The surface that this antibody Fv covers on its target, a DUF3842 family protein from Sporolactobacillus, is made of two helices and a neighbouring loop and strand. The helices present positively charged lysine and arginine side chains, while the strand offers backbone for hydrogen bonding.

Target sequence: MKIAVMDGQGAGLGQTLIKKMRQNLPGDWIIIALGTNTCGTSKMVRSGATIGMSGEKAFCAFCRREAIDCIIAPIGILQPGSIHGEITESMTHAFTQLSCKKYILPVHHPKLLIPCTADIPIKQFIDDIITDLKKVCS

Starting design: VH: EVQLVESGGGLVQPGGSLRLSCAASGFSISNYILTWVRQAPGKGLEWIGYILTSGDDTYYASWAKSRSTISRDTSKNTVYLQMGSLRAEDMAVYYCARSSRRGPAAFDAWGQGTTVTVSS VL: AIRMTQSPSSFSASTGDRVTITCQASESIDDDLSWYQQKPGKAPKLLIYYASKLESGVPSRFSGSGSGTDFTLTISSLQPEDFATYYCAQDDIDPDDEIVFGGGTKVEIK

Structure prediction before any mutation:
Amino acid sequence: MKIAVMDGQGAGLGQTLIKKMRQNLPGDWIIIALGTNTCGTSKMVRSGATIGMSGEKAFCAFCRREAIDCIIAPIGILQPGSIHGEITESMTHAFTQLSCKKYILPVHHPKLLIPCTADIPIKQFIDDIITDLKKVCS
Amino acid sequence: EVQLVESGGGLVQPGGSLRLSCAASGFSISNYILTWVRQAPGKGLEWIGYILTSGDDTYYASWAKSRSTISRDTSKNTVYLQMGSLRAEDMAVYYCARSSRRGPAAFDAWGQGTTVTVSS
Amino acid sequence: AIRMTQSPSSFSASTGDRVTITCQASESIDDDLSWYQQKPGKAPKLLIYYASKLESGVPSRFSGSGSGTDFTLTISSLQPEDFATYYCAQDDIDPDDEIVFGGGTKVEIK
């Protein structure tokens, strides 16, 4: 299994997700950290990602070149200008062009609202993703 | 078999430099965080720094930052430590370690160490 | 940087004893703590990761507990091969934090 995890800023969400994946999923799975900046990417690698890549150029090149089983990203990836301007039109386009399964974490976003998710803890979304990934193994 | 073999230790003069190698086998260093740790005679373990799998980013202990460089050559499957301005307190066994995918301080493979002696 | 205080620094024990070693972080590190065993002249060996998870091949008499700032390594029934020095290590994922080892606990034969 080859799974990409995208996050912005300090990658707090990405760190938590990757740690949970390493605790609960097979250790030989390849996890690729795709951060918007080197600090966040480094944190995701330290949390258990196999390798990391940083920035718009690396993200877009990765999406064009690599075949992956799934990608996990915060909802902001769907809207240019999100995550304090860190999400570009090119990144949103490259993300949407991926043919793999996409898990969207419905964290707070000022313009992208998903009903019935506002009061659900982030932990629950992460647990649901991990449960679904276990079914793909079996 | 996963192995790490340090080399390049020996006698150095104060103010001199050390240049250590860690040759890895049984795994690719492209896919693991590699770390340098030292242990002075009769003392505890002391983290020096590591090199990440995110663009070869390096991080160091605050005491080591100004005089240490960690690098790697993935074609030789080898990690390096270069440290200058050596002092008596730098006399130690220097270990190379591999972080597991469980976390950067979960070192699941260690070398045998190489000894650096700082003369007077 | 986070300080790790490990106690006791040394103690004597007999085969069959229940042994407890503590490690305290100067600020919360959640469960980002590992435990190591080191015998003289040898490299350290990983015992526990994530504060409580047993590394493959490590005997079940070893266990870890704790979260936040206070951590404990327990040996339920000390064996002759367990006389060694034990270290904790933390790896808080904050970019400014270093990997820091505790000062070590030497377990000696009584």

Binder residues carry H: for the heavy chain or L: for the light, target residues have no prefix, and numbering runs sequentially along each chain. All structures are computer models, and the effects on binding are predicted from them rather than measured.

At the outset, H:Y50, H:L52 and H:P104 gather around R46, H:T53 lies along the strand, and L:D31 and L:D32 form salt bridges with K19. Each round mutates the best design so far, the current lead, and is compared with it.

Round 1 combines H:N31D with L:Y50H, and predicted affinity decreases sharply. In the lead, H:N31 grazes T50 and I51, while L:Y50 rests against K19 and Q23. The variant cannot be placed reliably on the target, so its contacts cannot tell us which mutation is responsible. Both are dropped.

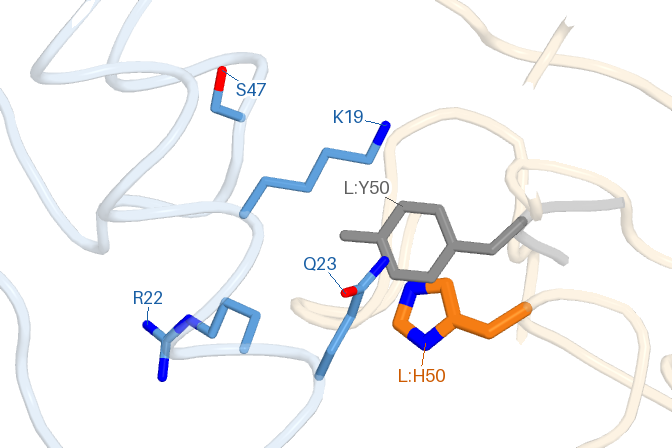
L:Y50H near K19, R22 and Q23, with the old side chain in gray, the new one in orange and target residues in blue. In every panel, a dashed line is a polar contact in that particular model; some don't hold up in repeat predictions, and the text doesn't count them.

In round 2, H:S30N and H:R101N leave predicted affinity about the same. Either residue at H:30 only brushes I51. H:N101 still touches R22, without the arginine's like charge, and hydrogen-bonds to the G27 backbone, but L:I93 loses contact with Q15. Gains and losses may cancel, and the lead stands.

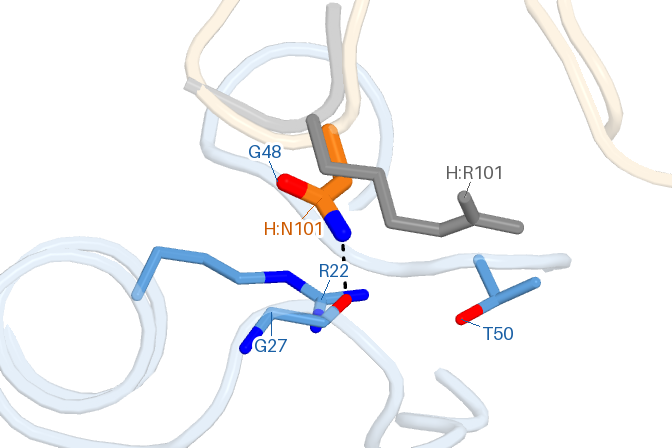
H:R101N beside R22, G27, G48 and T50.

Round 3 brings H:R102H and L:I93S, a pair predicted to strengthen binding greatly. H:H102 packs against R22, whose backbone the arginine hydrogen-bonded. L:S93 exchanges the isoleucine's Q15 contact and backbone hydrogen bond to R46 for a backbone hydrogen bond to K43, and H:R101 gains contact with T50. The smaller side chains may let both loops settle better, though neither mutation can be credited alone. This becomes the current lead.

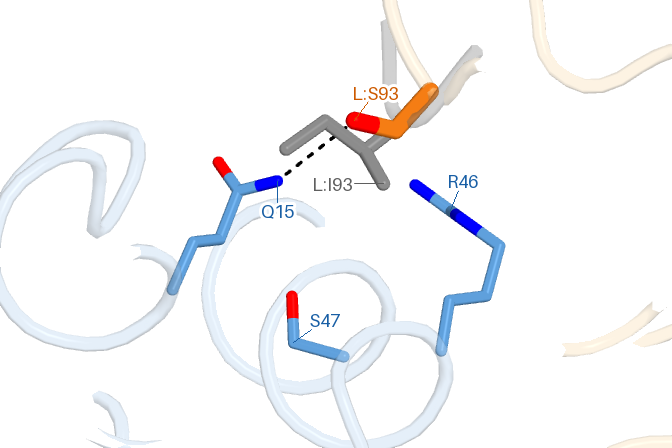
L:I93S with Q15, R46 and S47.

With H:S54G and L:D97N in round 4, predicted affinity is much lower. Glycine gives up the serine's hydrogen bond to S42 and most of its contact with G52, and H:T53 loses its backbone pairing with G52. Meanwhile, neutral L:N97 cannot keep the aspartate's salt bridge to R46. Either loss could account for the drop, and neither mutation is kept.

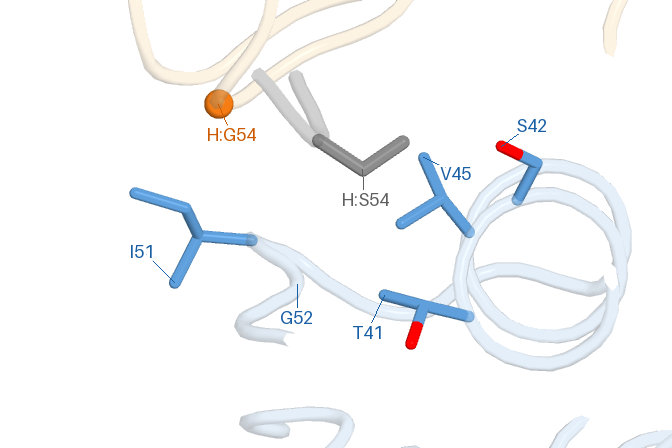
H:S54G near S42, I51 and G52.

Round 5 tries H:L52D and L:D30W, which together are expected to hurt badly. In the lead, H:L52 sits against S42 and R46, whereas L:D30 has no consistent target contact. Burying a carboxylate in place of leucine could be costly even beside an arginine, but there is no dependable model of this complex to check that against. The lead is unchanged.

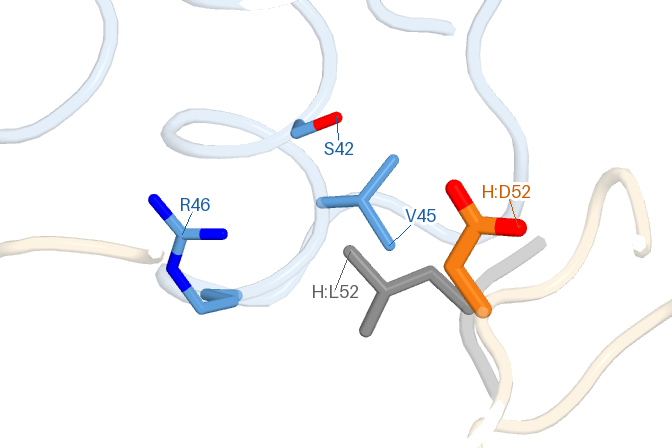
H:L52D laid onto the earlier design's pose, with S42, V45 and R46.

Predicted affinity increases in round 6, with H:L52I and H:R101H. Isoleucine keeps the S42 contact but leaves R46, while H:Y59 picks up R46 and a hydrogen bond to S42; H:S54 loses its own bond to S42. H:H101 adds G48 to the R22 and T50 contacts and, being mostly neutral, probably eases repulsion from R22. Removing that charge brought no net gain in round 2, so packing may matter too. Both mutations carry forward.

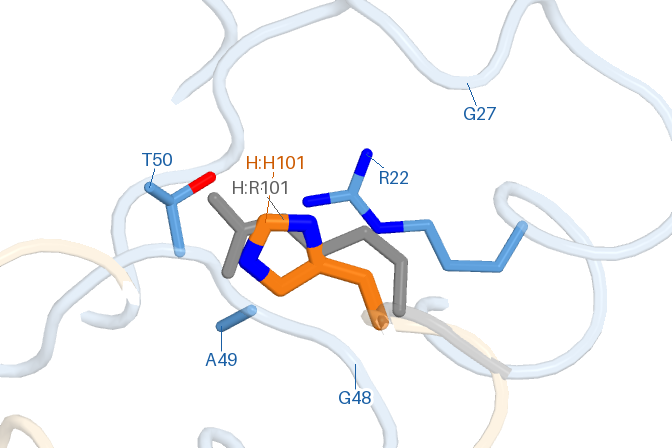
H:R101H among R22, G48 and T50.

Round 7, H:T53F with H:P104A, is predicted to weaken binding severely. In the lead, H:T53 touches I51 and hydrogen-bonds to the backbones of T50 and G52, and H:P104 leans on R46. Phenylalanine may crowd the strand, or alanine may cover R46 poorly, but the variant's position is too uncertain to say. Both are discarded.

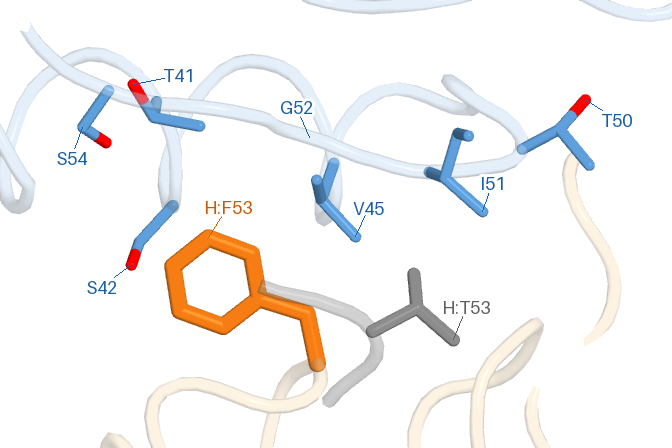
H:T53F near V45, T50, I51 and G52.

For H:S54D and H:F107M in round 8, predicted affinity is lower, so the lead stays. Aspartate retains the G52 contact, reaches T41 and hydrogen-bonds to S42, while neither residue at H:107 consistently touches the target. These contacts do not explain the decline. Partial burial of a charge or altered packing within the antibody might.

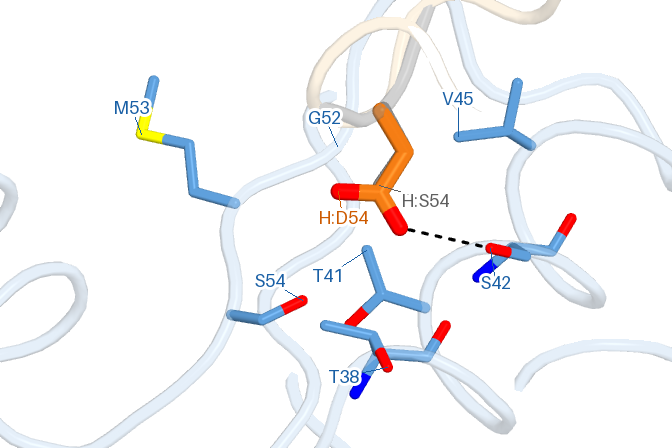
H:S54D with T41, S42 and G52.

Round 9 pairs H:H102G with L:D31L, and predicted affinity decreases steeply. Glycine loses the histidine's contact with R22, and leucine removes a salt bridge to K19. New contacts elsewhere, including H:I52 with V45 and R46, apparently cannot compensate for a looser hold on this helix. The pair is set aside.

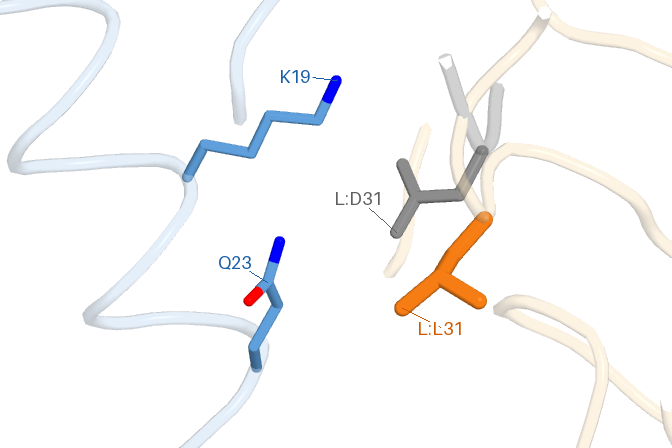
L:D31L beside K19 and Q23.

Round 10 makes a single mutation, H:G55L, which is expected to help. Where glycine made no lasting contact, leucine lies across T41, S42, G52 and M53. The loop also adjusts: H:T53 releases T50, I51 and G52, H:S54 takes over I51 and a hydrogen bond to the G52 backbone, and H:I52 reaches V45. Filling the space between helix and strand plausibly supplies the gain, and the variant becomes the current lead.

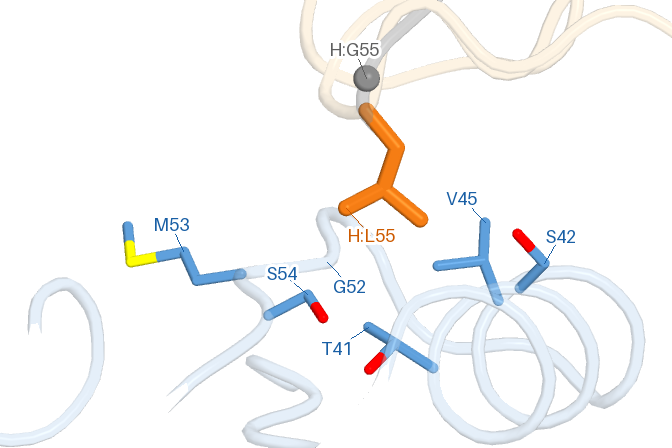
H:G55L among T41, S42, G52 and M53.

In round 11, H:H101Y makes little difference to predicted affinity. Tyrosine touches R22, G48 and T50 just as histidine does, suggesting that either ring can cover this patch. The lead keeps histidine.

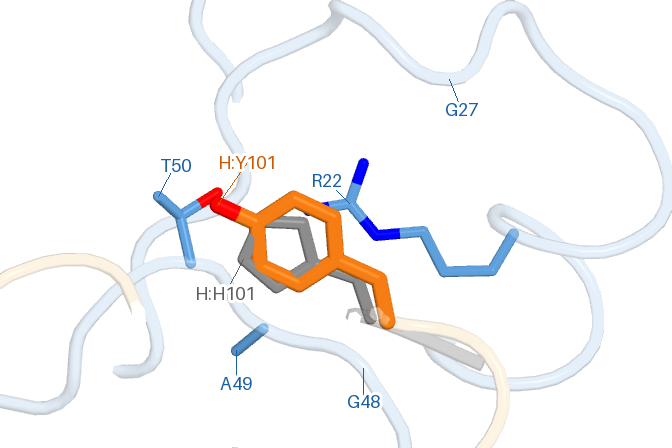
H:H101Y with R22, G48 and T50.

Round 12 introduces H:Y59M and L:Y50R, and predicted affinity holds roughly steady. Methionine abandons the packing and hydrogen bond that H:Y59 now makes with R46, while L:R50 keeps Q23 but loses K19. The contacts show no compensation, so these tyrosine interactions may be dispensable here. Neither mutation is adopted.

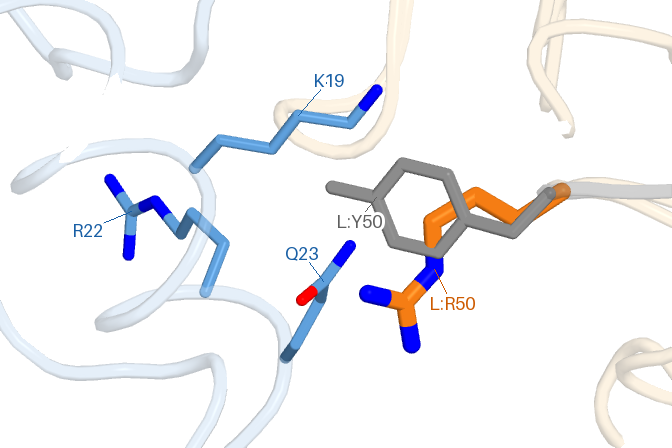
L:Y50R near K19, R22 and Q23.

With H:S28T and H:H102Y in round 13, predicted affinity is essentially unchanged. H:28 makes no regular contact either way. Tyrosine at H:102 packs against R22, which the histidine by now only skims, but that extra contact seems to add little. The lead is retained.

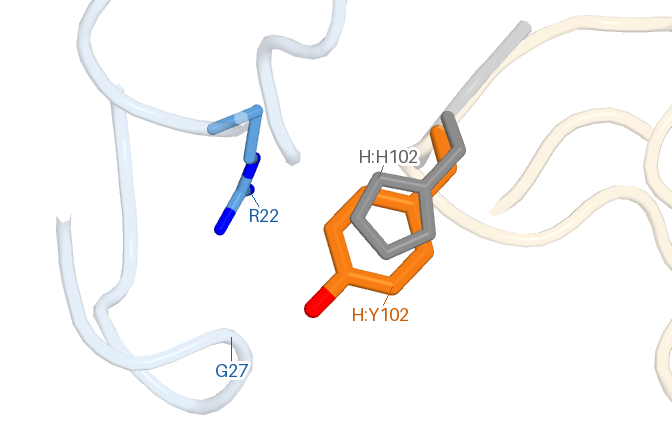
H:H102Y beside R22 and G27.

Round 14 tests H:L55N, which is predicted to weaken binding. Asparagine hydrogen-bonds to S42 but forfeits the leucine's packing against T41, S42, G52 and M53. Because leucine also outperforms glycine, nonpolar bulk appears more useful here than a polar bond. Leucine stays.

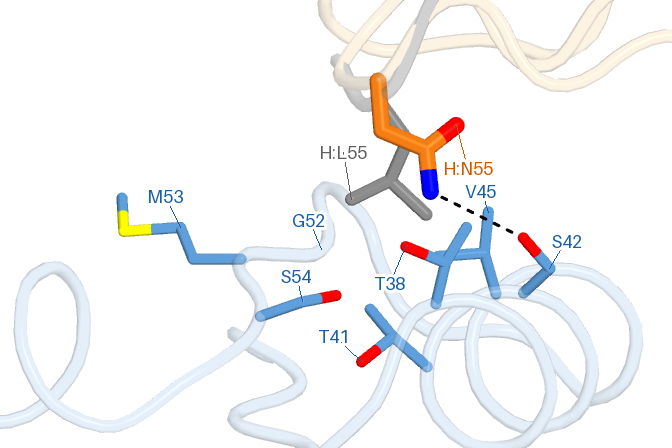
H:L55N with T41, S42, G52 and M53.

The best design overall is the lead from round 10, carrying H:L52I, H:G55L, H:R101H, H:R102H and L:I93S. Its predicted affinity is much higher than that of the starting design, and its interface is modelled with confidence.

Final design: VH: EVQLVESGGGLVQPGGSLRLSCAASGFSISNYILTWVRQAPGKGLEWIGYIITSLDDTYYASWAKSRSTISRDTSKNTVYLQMGSLRAEDMAVYYCARSSHHGPAAFDAWGQGTTVTVSS VL: AIRMTQSPSSFSASTGDRVTITCQASESIDDDLSWYQQKPGKAPKLLIYYASKLESGVPSRFSGSGSGTDFTLTISSLQPEDFATYYCAQDDSDPDDEIVFGGGTKVEIK

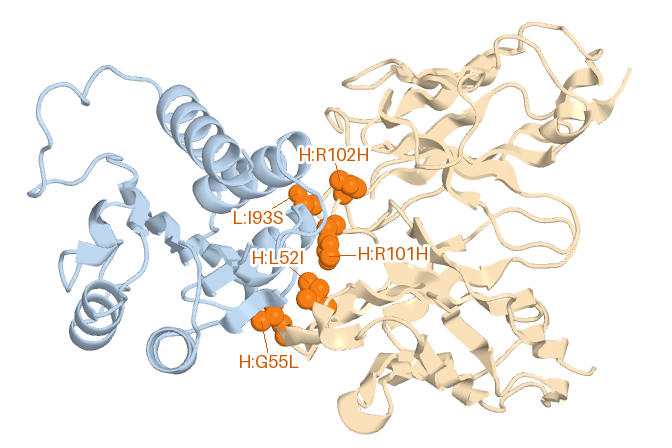
The whole final complex, with the target in pale blue, the binder in pale orange and side chains that differ from the start as orange spheres.

Against this target, the predictions favor aliphatic side chains at H:52 and H:55, covering S42, V45 and the adjacent strand, with the clearest evidence for leucine at H:55. They favor keeping serine at H:54 beside the strand's backbone, and acidic residues opposite the basic helices: L:D31 and L:D32 at K19, and L:D97 at R46, which H:I33, H:Y50 and H:P104 also surround. Near R22, histidine and tyrosine serve about equally at H:101 and H:102, and serine at L:93 accompanies the largest gain.

The predictions argue against glycine or asparagine at H:55. More tentatively, since the evidence comes from paired mutations, they discourage removing the salt bridges, placing aspartate at H:52 or H:54, adding bulk at H:53, and trimming H:54 or H:102 to glycine.